# Minibinder mutants against an ArsR family regulator

The target is an ArsR family transcriptional regulator from Armatimonadota.

Target sequence: MPTHLKRSLEEISCEVYNSDPTRVRRVAKVMPSEETSDEAARQLKAVADPVRLRILYALSKEPLCVCELSVLLNMSMPAVSHHLRILLSAGLLKVRKEGKFACYHLRDSHFARTMLQPILRSLSQKEEA

Starting binder: GLTEEERRILRRAEERFGPEIAARYLGELTGNPEYVLEEPSEEIEEAYEELDEFFEEVPPAQLRALLQRAREEGYVERVMRRAAQ

The two are predicted to dock like this:
Amino acid sequence: MPTHLKRSLEEISCEVYNSDPTRVRRVAKVMPSEETSDEAARQLKAVADPVRLRILYALSKEPLCVCELSVLLNMSMPAVSHHLRILLSAGLLKVRKEGKFACYHLRDSHFARTMLQPILRSLSQKEEA
Amino acid sequence: GLTEEERRILRRAEERFGPEIAARYLGELTGNPEYVLEEPSEEIEEAYEELDEFFEEVPPAQLRALLQRAREEGYVERVMRRAAQ
Repeated sequence: MPTHLKRSLEEISCEVYNSDPTRVRRVAKVMPSEETSDEAARQLKAVADPVRLRILYALSKEPLCVCELSVLLNMSMPAVSHHLRILLSAGLLKVRKEGKFACYHLRDSHFARTMLQPILRSLSQKEEA
Repeated sequence: GLTEEERRILRRAEERFGPEIAARYLGELTGNPEYVLEEPSEEIEEAYEELDEFFEEVPPAQLRALLQRAREEGYVERVMRRAAQ
């Protein structure tokens, strides 16, 4: 085997390049697209914050406006609004007029059902009392 | 209606950020669905971050009162109509 081939493989990657990499091919067939991975990561980043988790949890129980969340979480309205903009931009919320005010709702989506809801269930208080 | 101090706060926001951007921010903050932007421009996002800081300097109880009176007076709608001319 030529010296430059041995050196290149050892420095850059594993030594699968000169064989039929059936394991790699099998995994490649089921890999998610880069777009799918990017979207999931963007949504997870929006969820990965203690304040936003509390907001999402509250919204999983009732649709709420900025003022109600401000009272519930003991936060200023600008601080709550800031977090809501992040969640809305990530596609996790939708806004609807309910009476005189806009209320925020969790958006029903594949991410919401498969990723977000399990996380929120893990935040539920234990019922043992 | 709005107190003299509350009008001064609003005027300062208008002078620093422009009447339209300040009014849209307040409309969103007061829960007016017409002013909630799902895909704001980069310019608006940057301005809103500064407006968050600006209004954080207002004590929470004062801000809630200001927002309530502004809504009752139709402040945001009035500014937005003027800006559209």

Every structure and outcome here comes from prediction, and no affinity has been measured.

## E38W/R71Y

Binder Glu38, in a loop, packs against target Leu88, while Arg71 in helix 4 rests on target Phe101. The mutant underperforms the starting design in silico. Trp38 still meets Leu88, and Tyr71 shifts to target Lys100. The rings seem to add little in return for the charges they replace.

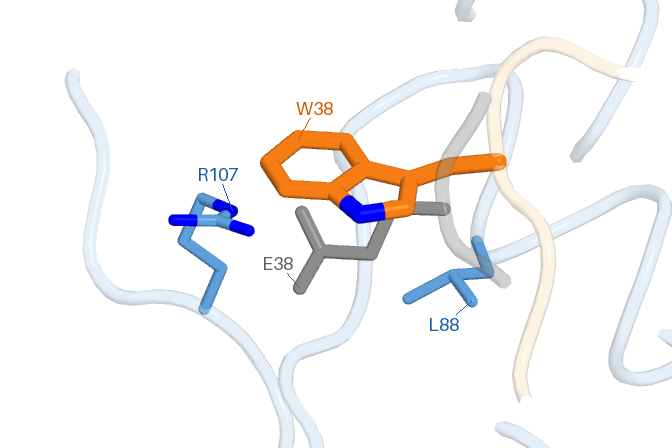
E38W near target Leu88 and Arg107, with the old side chain gray, the new one orange and target residues blue. The close-ups each come from a single predicted structure, whose polar contacts are dashed; some don't hold up in repeat predictions, and the text doesn't count them.

## E38N/R71S

The same binder residues, facing target Leu88 and Phe101, become small and polar. Predicted affinity decreases. Asn38 only grazes target Leu88 and Ser89, Ser71 has no stable partner, and binder Leu29 loses target Pro78. The shorter side chains probably lack the necessary reach.

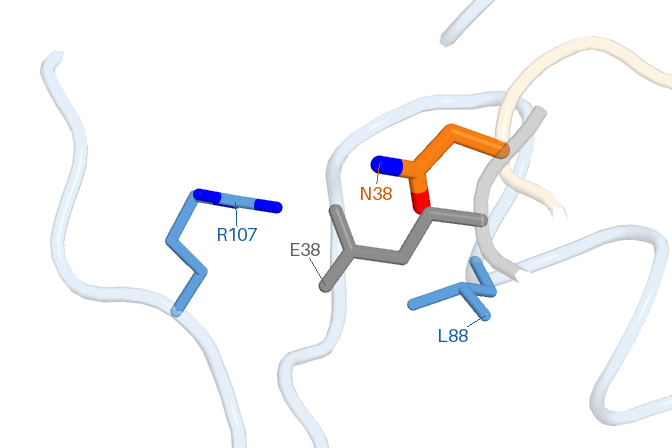
E38N beside target Leu88 and Arg107.

## L29E/E56K

Binder Leu29 in helix 2 lies against target Met77 and Pro78. Glu56 in helix 3 also touches Pro78 and hydrogen-bonds to target Ser76. Predicted affinity falls sharply, and no reliable binding mode emerges. A charge against a nonpolar patch could be responsible, as could the loss of a hydrogen-bond acceptor.

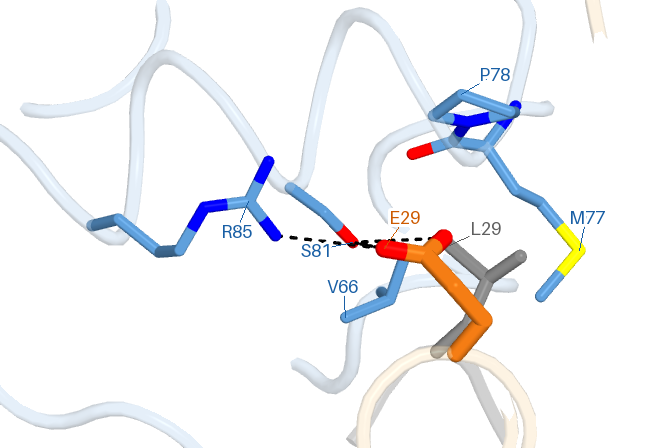
L29E with target Val66, Met77, Pro78, Ser81 and Arg85.

## L29Y/R64I

An aromatic ring replaces binder Leu29 over target Met77 and Pro78, and isoleucine replaces Arg64, which brushes target Ser70 and Met77 from helix 4. This mutant underperforms badly in silico. Its placement is too uncertain to assign contacts, though tyrosine may be too bulky for leucine's site.

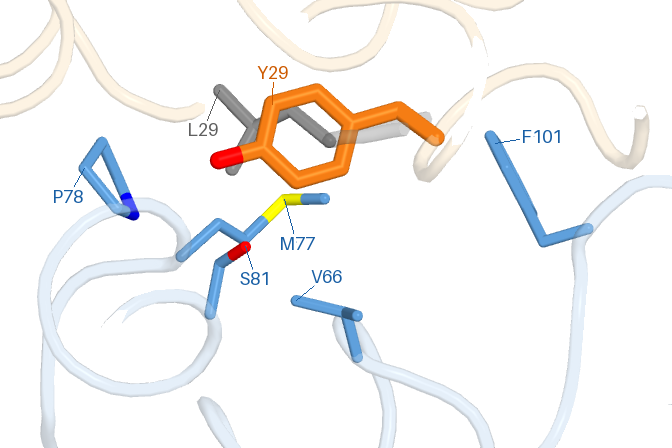
L29Y among target Val66, Met77, Pro78, Ser81 and Phe101.

## L29Y/R71Y

Tyrosines replace binder Leu29, on target Met77 and Pro78, and Arg71, on target Phe101. The result is a large decrease in predicted affinity. Tyr29 contacts target Val66, Met77 and Ser81, and Tyr71 meets Lys100. Binder Gly31 loses its backbone hydrogen bond to target Ala102, and binder Pro33 slides from Ala102 to Val95. The ring at 29 may displace this adjoining loop, which would fit both Tyr29 mutants.

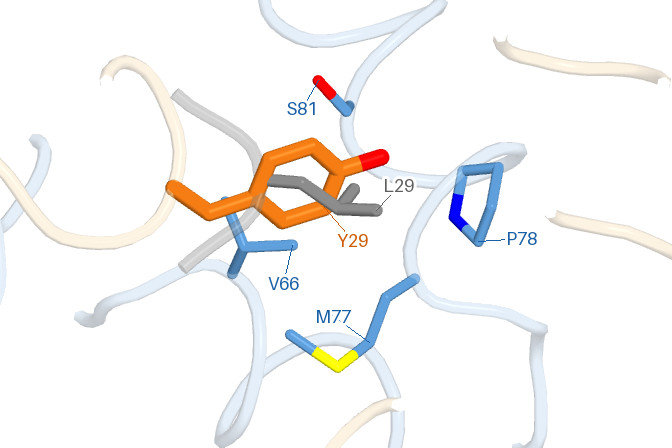
L29Y next to target Val66, Met77, Pro78 and Ser81.

## P33Y/E53R

Binder Pro33 sits in the loop against target Lys97 and Ala102, whereas Glu53 in helix 3 has no lasting target contact. The mutant outperforms the starting design in silico and becomes the current lead.

Tyr33 spreads across target Val95, Arg96, Lys97 and Ala102 and forms a backbone hydrogen bond with Lys100. Unlike proline, tyrosine has a backbone NH to donate, and its ring can cover more of the target's strands. Arg53 still finds no partner, so Tyr33 is the likelier contributor, although neither mutation is tested alone.

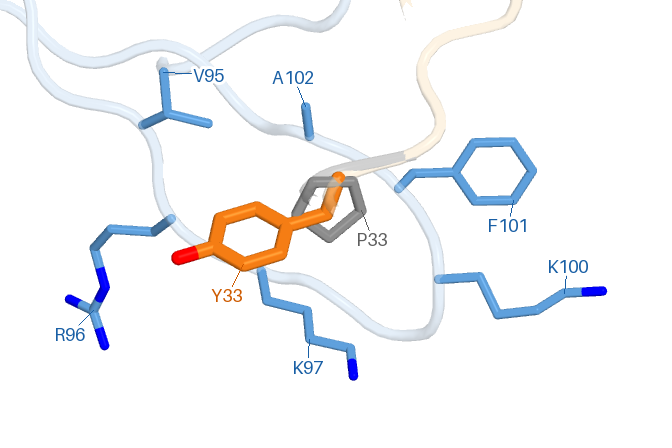
P33Y with target Val95, Arg96, Lys97, Lys100, Phe101 and Ala102.

## E28K

In the current lead, Glu28 of binder helix 2 packs against target Arg85 and forms a salt bridge with it. Reversing this charge greatly decreases predicted affinity. Lys28 makes no persistent contact, and the binder loop rearranges, with Glu38 leaving target Leu88. Repulsion between lysine and Arg85 is the likely cause.

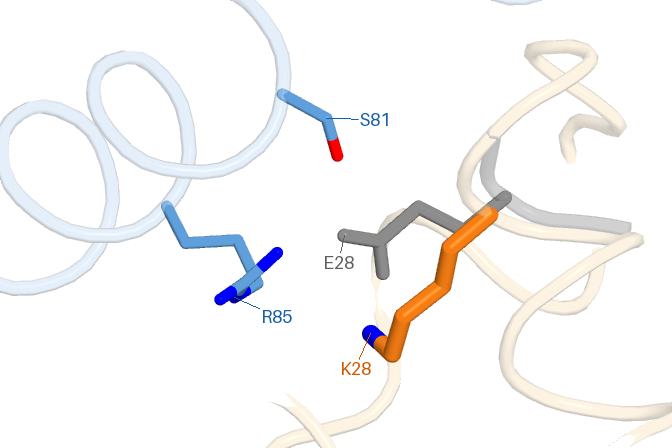
E28K near target Ser81 and Arg85.

## E38D/Y48R

Binder Glu38, against target Leu88, is shortened, and Tyr48, which leans on target Arg85 from helix 3, becomes arginine. In silico, the mutant underperforms the current lead by a wide margin and has no dependable docked position. Another positive charge near Arg85 is a plausible problem, but the shorter acid may also contribute.

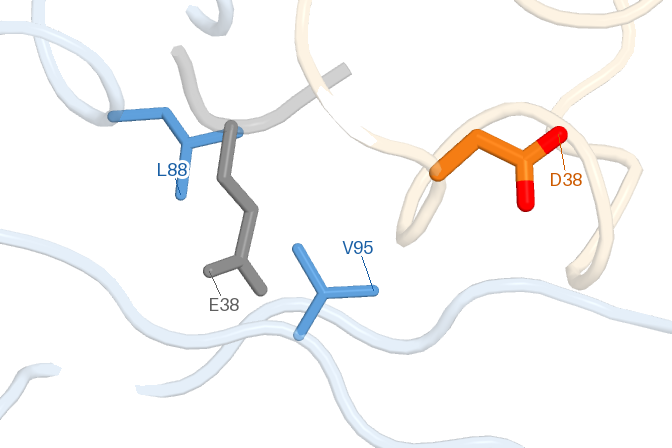
E38D laid onto the earlier design's pose, with target Leu88 and Val95.

## E28M

Methionine replaces binder Glu28, the residue salt-bridged to target Arg85. Predicted affinity increases, and this mutant is carried forward as the current lead.

Met28 packs against Arg85, while binder Glu45 in helix 3 now contacts that arginine and supplies a salt bridge. A flexible, neutral side chain may suit the arginine's hydrocarbon stem while leaving its charged tip to other acids. Removing a salt bridge need not be costly when another residue can take over.

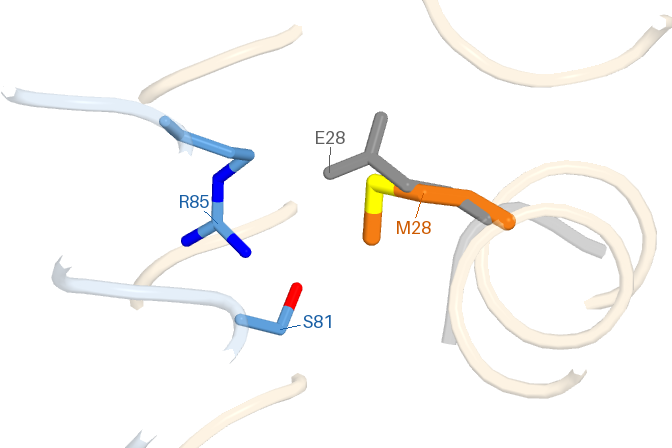
E28M beside target Ser81 and Arg85.

## T30A/V36T

Binder Thr30 in helix 2 only skims target Phe101, and loop residue Val36 packs against target Val95. The pair outperforms the current lead in silico, so both mutations are kept.

Ala30 remains marginal, while Thr36 touches target Val95 and Ala102. Binder Glu38 moves from Leu88 to Val95, hydrogen-bonding to its backbone, and binder Glu56 loses its packing with Pro78. Threonine keeps valine's branched shape while adding polarity, which may help the loop settle along the target strand. The two mutations' contributions cannot be separated.

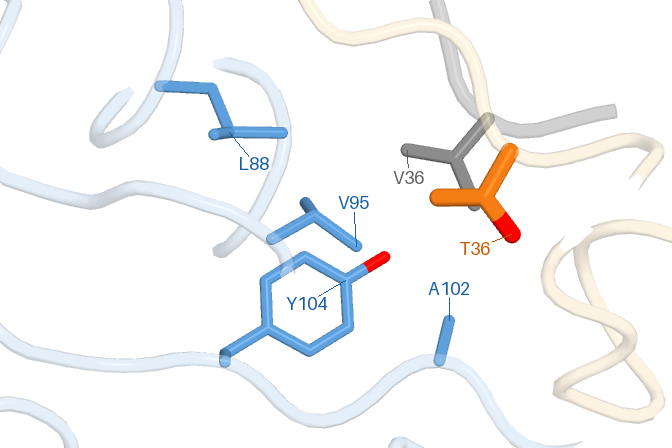
V36T with target Leu88, Val95, Ala102 and Tyr104.

## M28E/Y33P

Two binder positions return to their starting residues. Met28 now lightly touches target Val66, Ser81 and Arg85, while Tyr33 covers target Val95 to Lys97 and Ala102 and bonds to the Lys100 backbone. Predicted affinity decreases.

Glu28 regains its salt bridge to Arg85, but binder Glu45 loses its own. Pro33 packs against target Lys97 and Lys100 to Ala102 without the backbone bond, although binder Arg71 gains a hydrogen bond to Lys100. The result supports keeping Met28 and Tyr33 together.

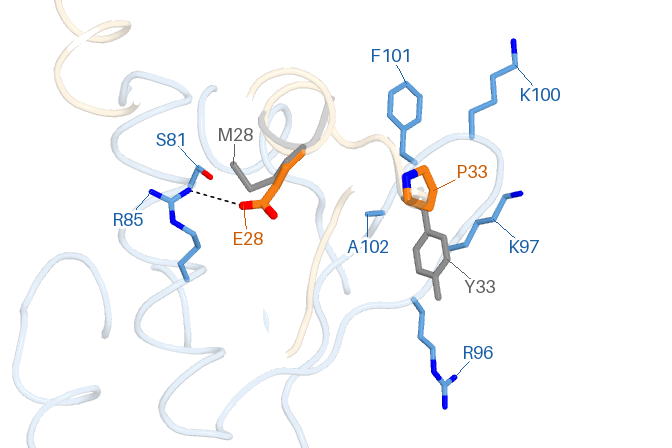
Y33P and M28E with target Ser81, Arg85, Arg96, Lys97 and Lys100 to Ala102.

## M28K/E49D

Binder Met28 loosely contacts target Val66, Ser81 and Arg85, and Glu49 in helix 3 brushes target His82 and Arg85. Here the mutant strongly underperforms in silico. Lys28 hydrogen-bonds to Ser81 and Asp49 forms a salt bridge with Arg85, but the lysine's charge sits close to that arginine. As with E28K, repulsion is the likely cost, and it apparently outweighs the new bonds.

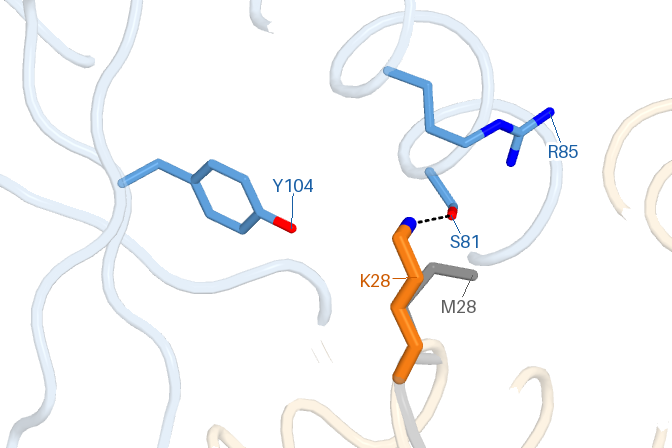
M28K near target Ser81, Arg85 and Tyr104.

## F55L/E56N

In binder helix 3, Phe55 grazes target Pro78 and Glu56 hydrogen-bonds to target Ser76. Changing both brings a steep drop in predicted affinity, with no credible arrangement of the complex. Asparagine may be too short to reach Ser76, and leucine may remove support within the binder.

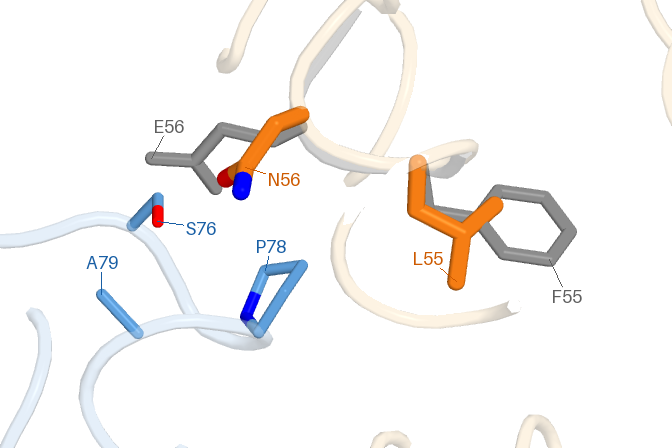
E56N and F55L superimposed on the earlier design's pose, with target Ser76, Pro78 and Ala79.

## M28W/E38F

Aromatic residues replace binder Met28, lightly touching target Val66, Ser81 and Arg85, and Glu38, which now bonds to the target Val95 backbone and forms a salt bridge with Arg107. The mutant underperforms the current lead in silico. Trp28 packs broadly against target Ser81, Leu84, Arg85 and Leu88, while Phe38 retains only packing with Val95. The added surface seems insufficient to repay the lost polar interactions.

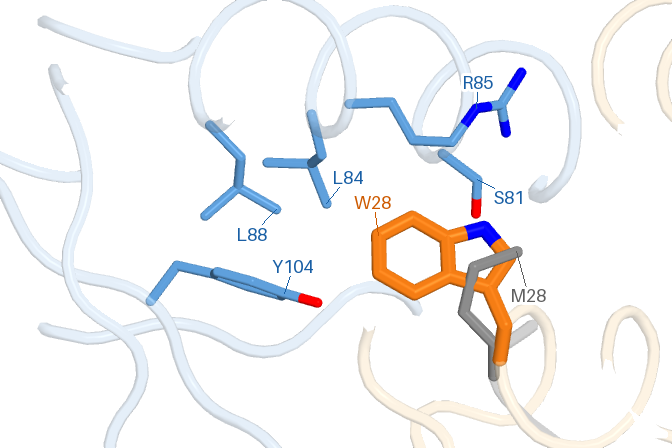
M28W among target Ser81, Leu84, Arg85, Leu88 and Tyr104.

## Y33N/E56T

Smaller polar residues replace binder Tyr33, which lies across the target strands, and Glu56, the partner of target Ser76. Predicted affinity decreases substantially. Asn33 keeps target Val95 and Ala102 but loses Arg96, Lys97 and the Lys100 backbone bond. Thr56 merely skims target Ser76 and Pro78. The mutant probably suffers from weakening two separate anchors at once.

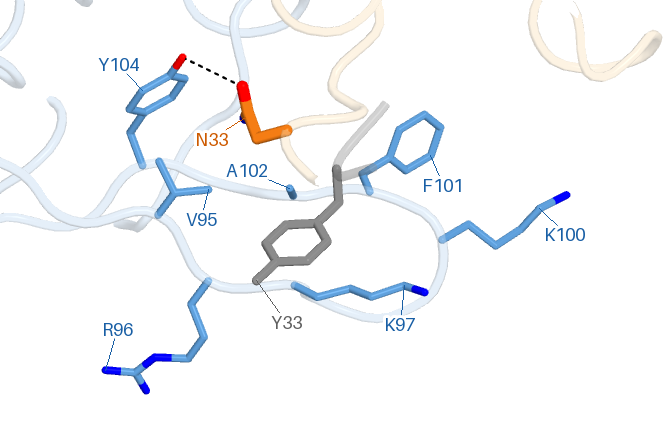
Y33N with target Val95 to Lys97, Lys100 to Ala102, and Tyr104.

## Y25L/F55L

Binder Tyr25 in helix 2 makes only glancing contact with target Pro78 and Arg85, as Phe55 does with Pro78. With leucine at both positions, the mutant underperforms severely in silico and cannot be placed reliably. Such light contacts do not explain the loss. These rings may instead hold the binder's helices in position.

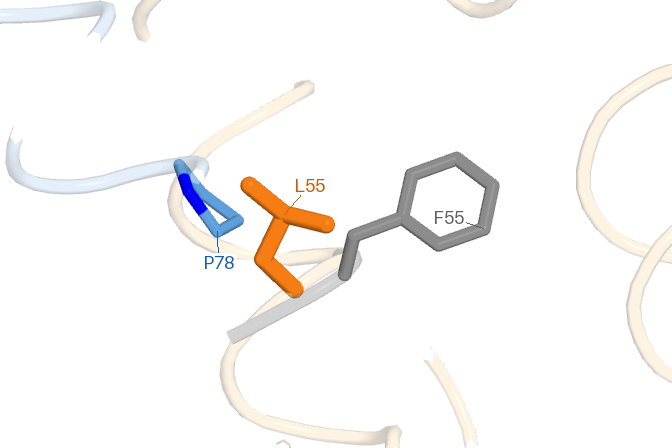
F55L overlaid on the earlier design's pose, beside target Pro78.

## E38Q/E45W

Binder Glu38 engages the target Val95 backbone and Arg107, while Glu45 forms a salt bridge with target Arg85. Neutralizing both decreases predicted affinity. Gln38 still packs against Val95 and Trp45 against Arg85, but both salt bridges and the hydrogen bond to Val95 disappear. Glutamine is nearly glutamate's shape, which suggests that charge matters at this basic surface.

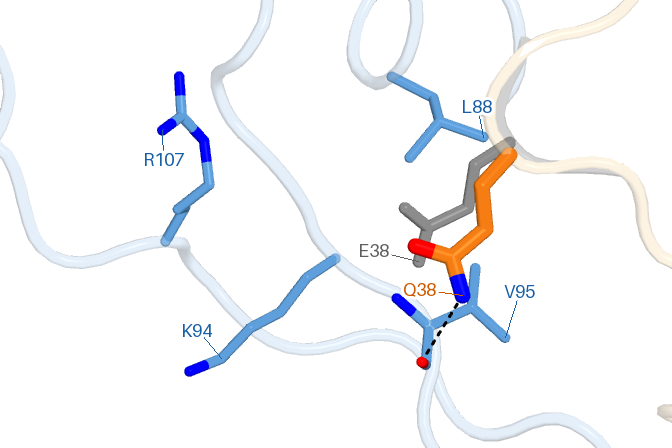
E38Q near target Leu88, Lys94, Val95 and Arg107.

## Y33W/E56M

A larger ring replaces binder Tyr33 on the target strands, and methionine replaces Glu56 at target Ser76. Against the current lead, this mutant underperforms in silico. Trp33 preserves tyrosine's contacts and adds target Phe101. Met56 packs against target Pro78 and Ala79 but gives up the Ser76 hydrogen bond. That loss is the more evident cost, although the larger ring could also contribute.

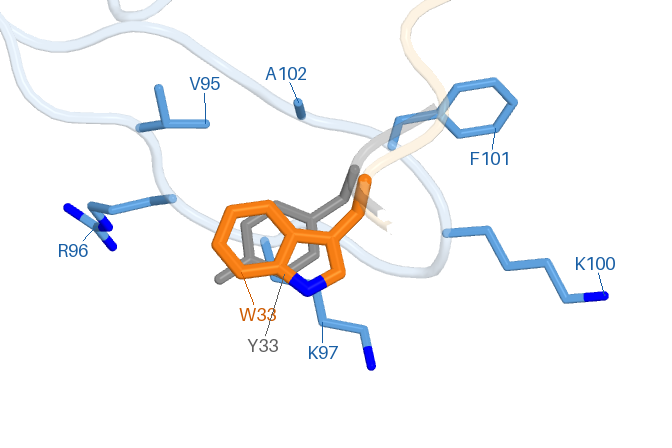
Y33W with target Val95, Arg96, Lys97, Lys100, Phe101 and Ala102.

## The resulting design

The best design combines E28M, T30A, P33Y, V36T and E53R. It far outperforms the starting binder in silico, and its interface is predicted with confidence.

Final binder: GLTEEERRILRRAEERFGPEIAARYLGMLAGNYEYTLEEPSEEIEEAYEELDRFFEEVPPAQLRALLQRAREEGYVERVMRRAAQ

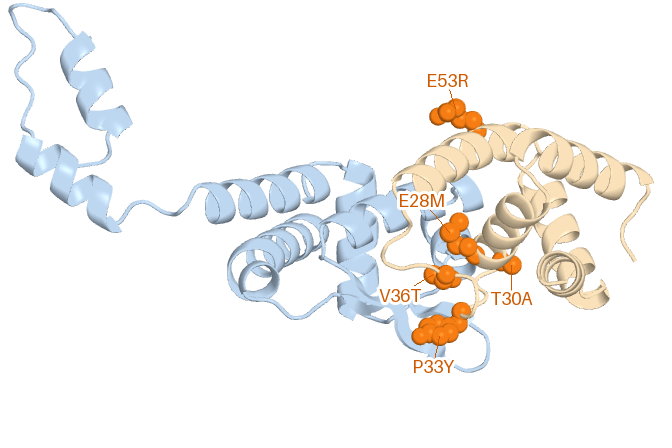
The whole complex, with the target pale blue, the binder pale orange and side chains that differ from the start as orange spheres.

## What the predictions favor

Along the target strands, the predictions favor a binder loop that combines packing with backbone hydrogen bonds. Gly31 pairs with target Ala102, Tyr33 covers Val95 to Lys97 and bonds to Lys100, and a compact Thr36 touches Val95 and Ala102. A full-length acid at binder position 38 reaches both the Val95 backbone and Arg107.

Around target Arg85, the preferred arrangement has acids at binder positions 45 and 52, Tyr48 for packing and a flexible, neutral methionine at 28. Lysine at 28 is the clearest thing to avoid.

The target's nonpolar Met77 and Pro78 are covered by binder Leu29, Leu63 and Leu67, with Glu56 hydrogen-bonding to nearby Ser76. Mutants with a charge or a ring at 29, without glutamate at 38 or 56, or with leucine replacing Tyr25 or Phe55 all have lower predicted affinity. Those mutations all come in pairs, so each individual preference remains an inference.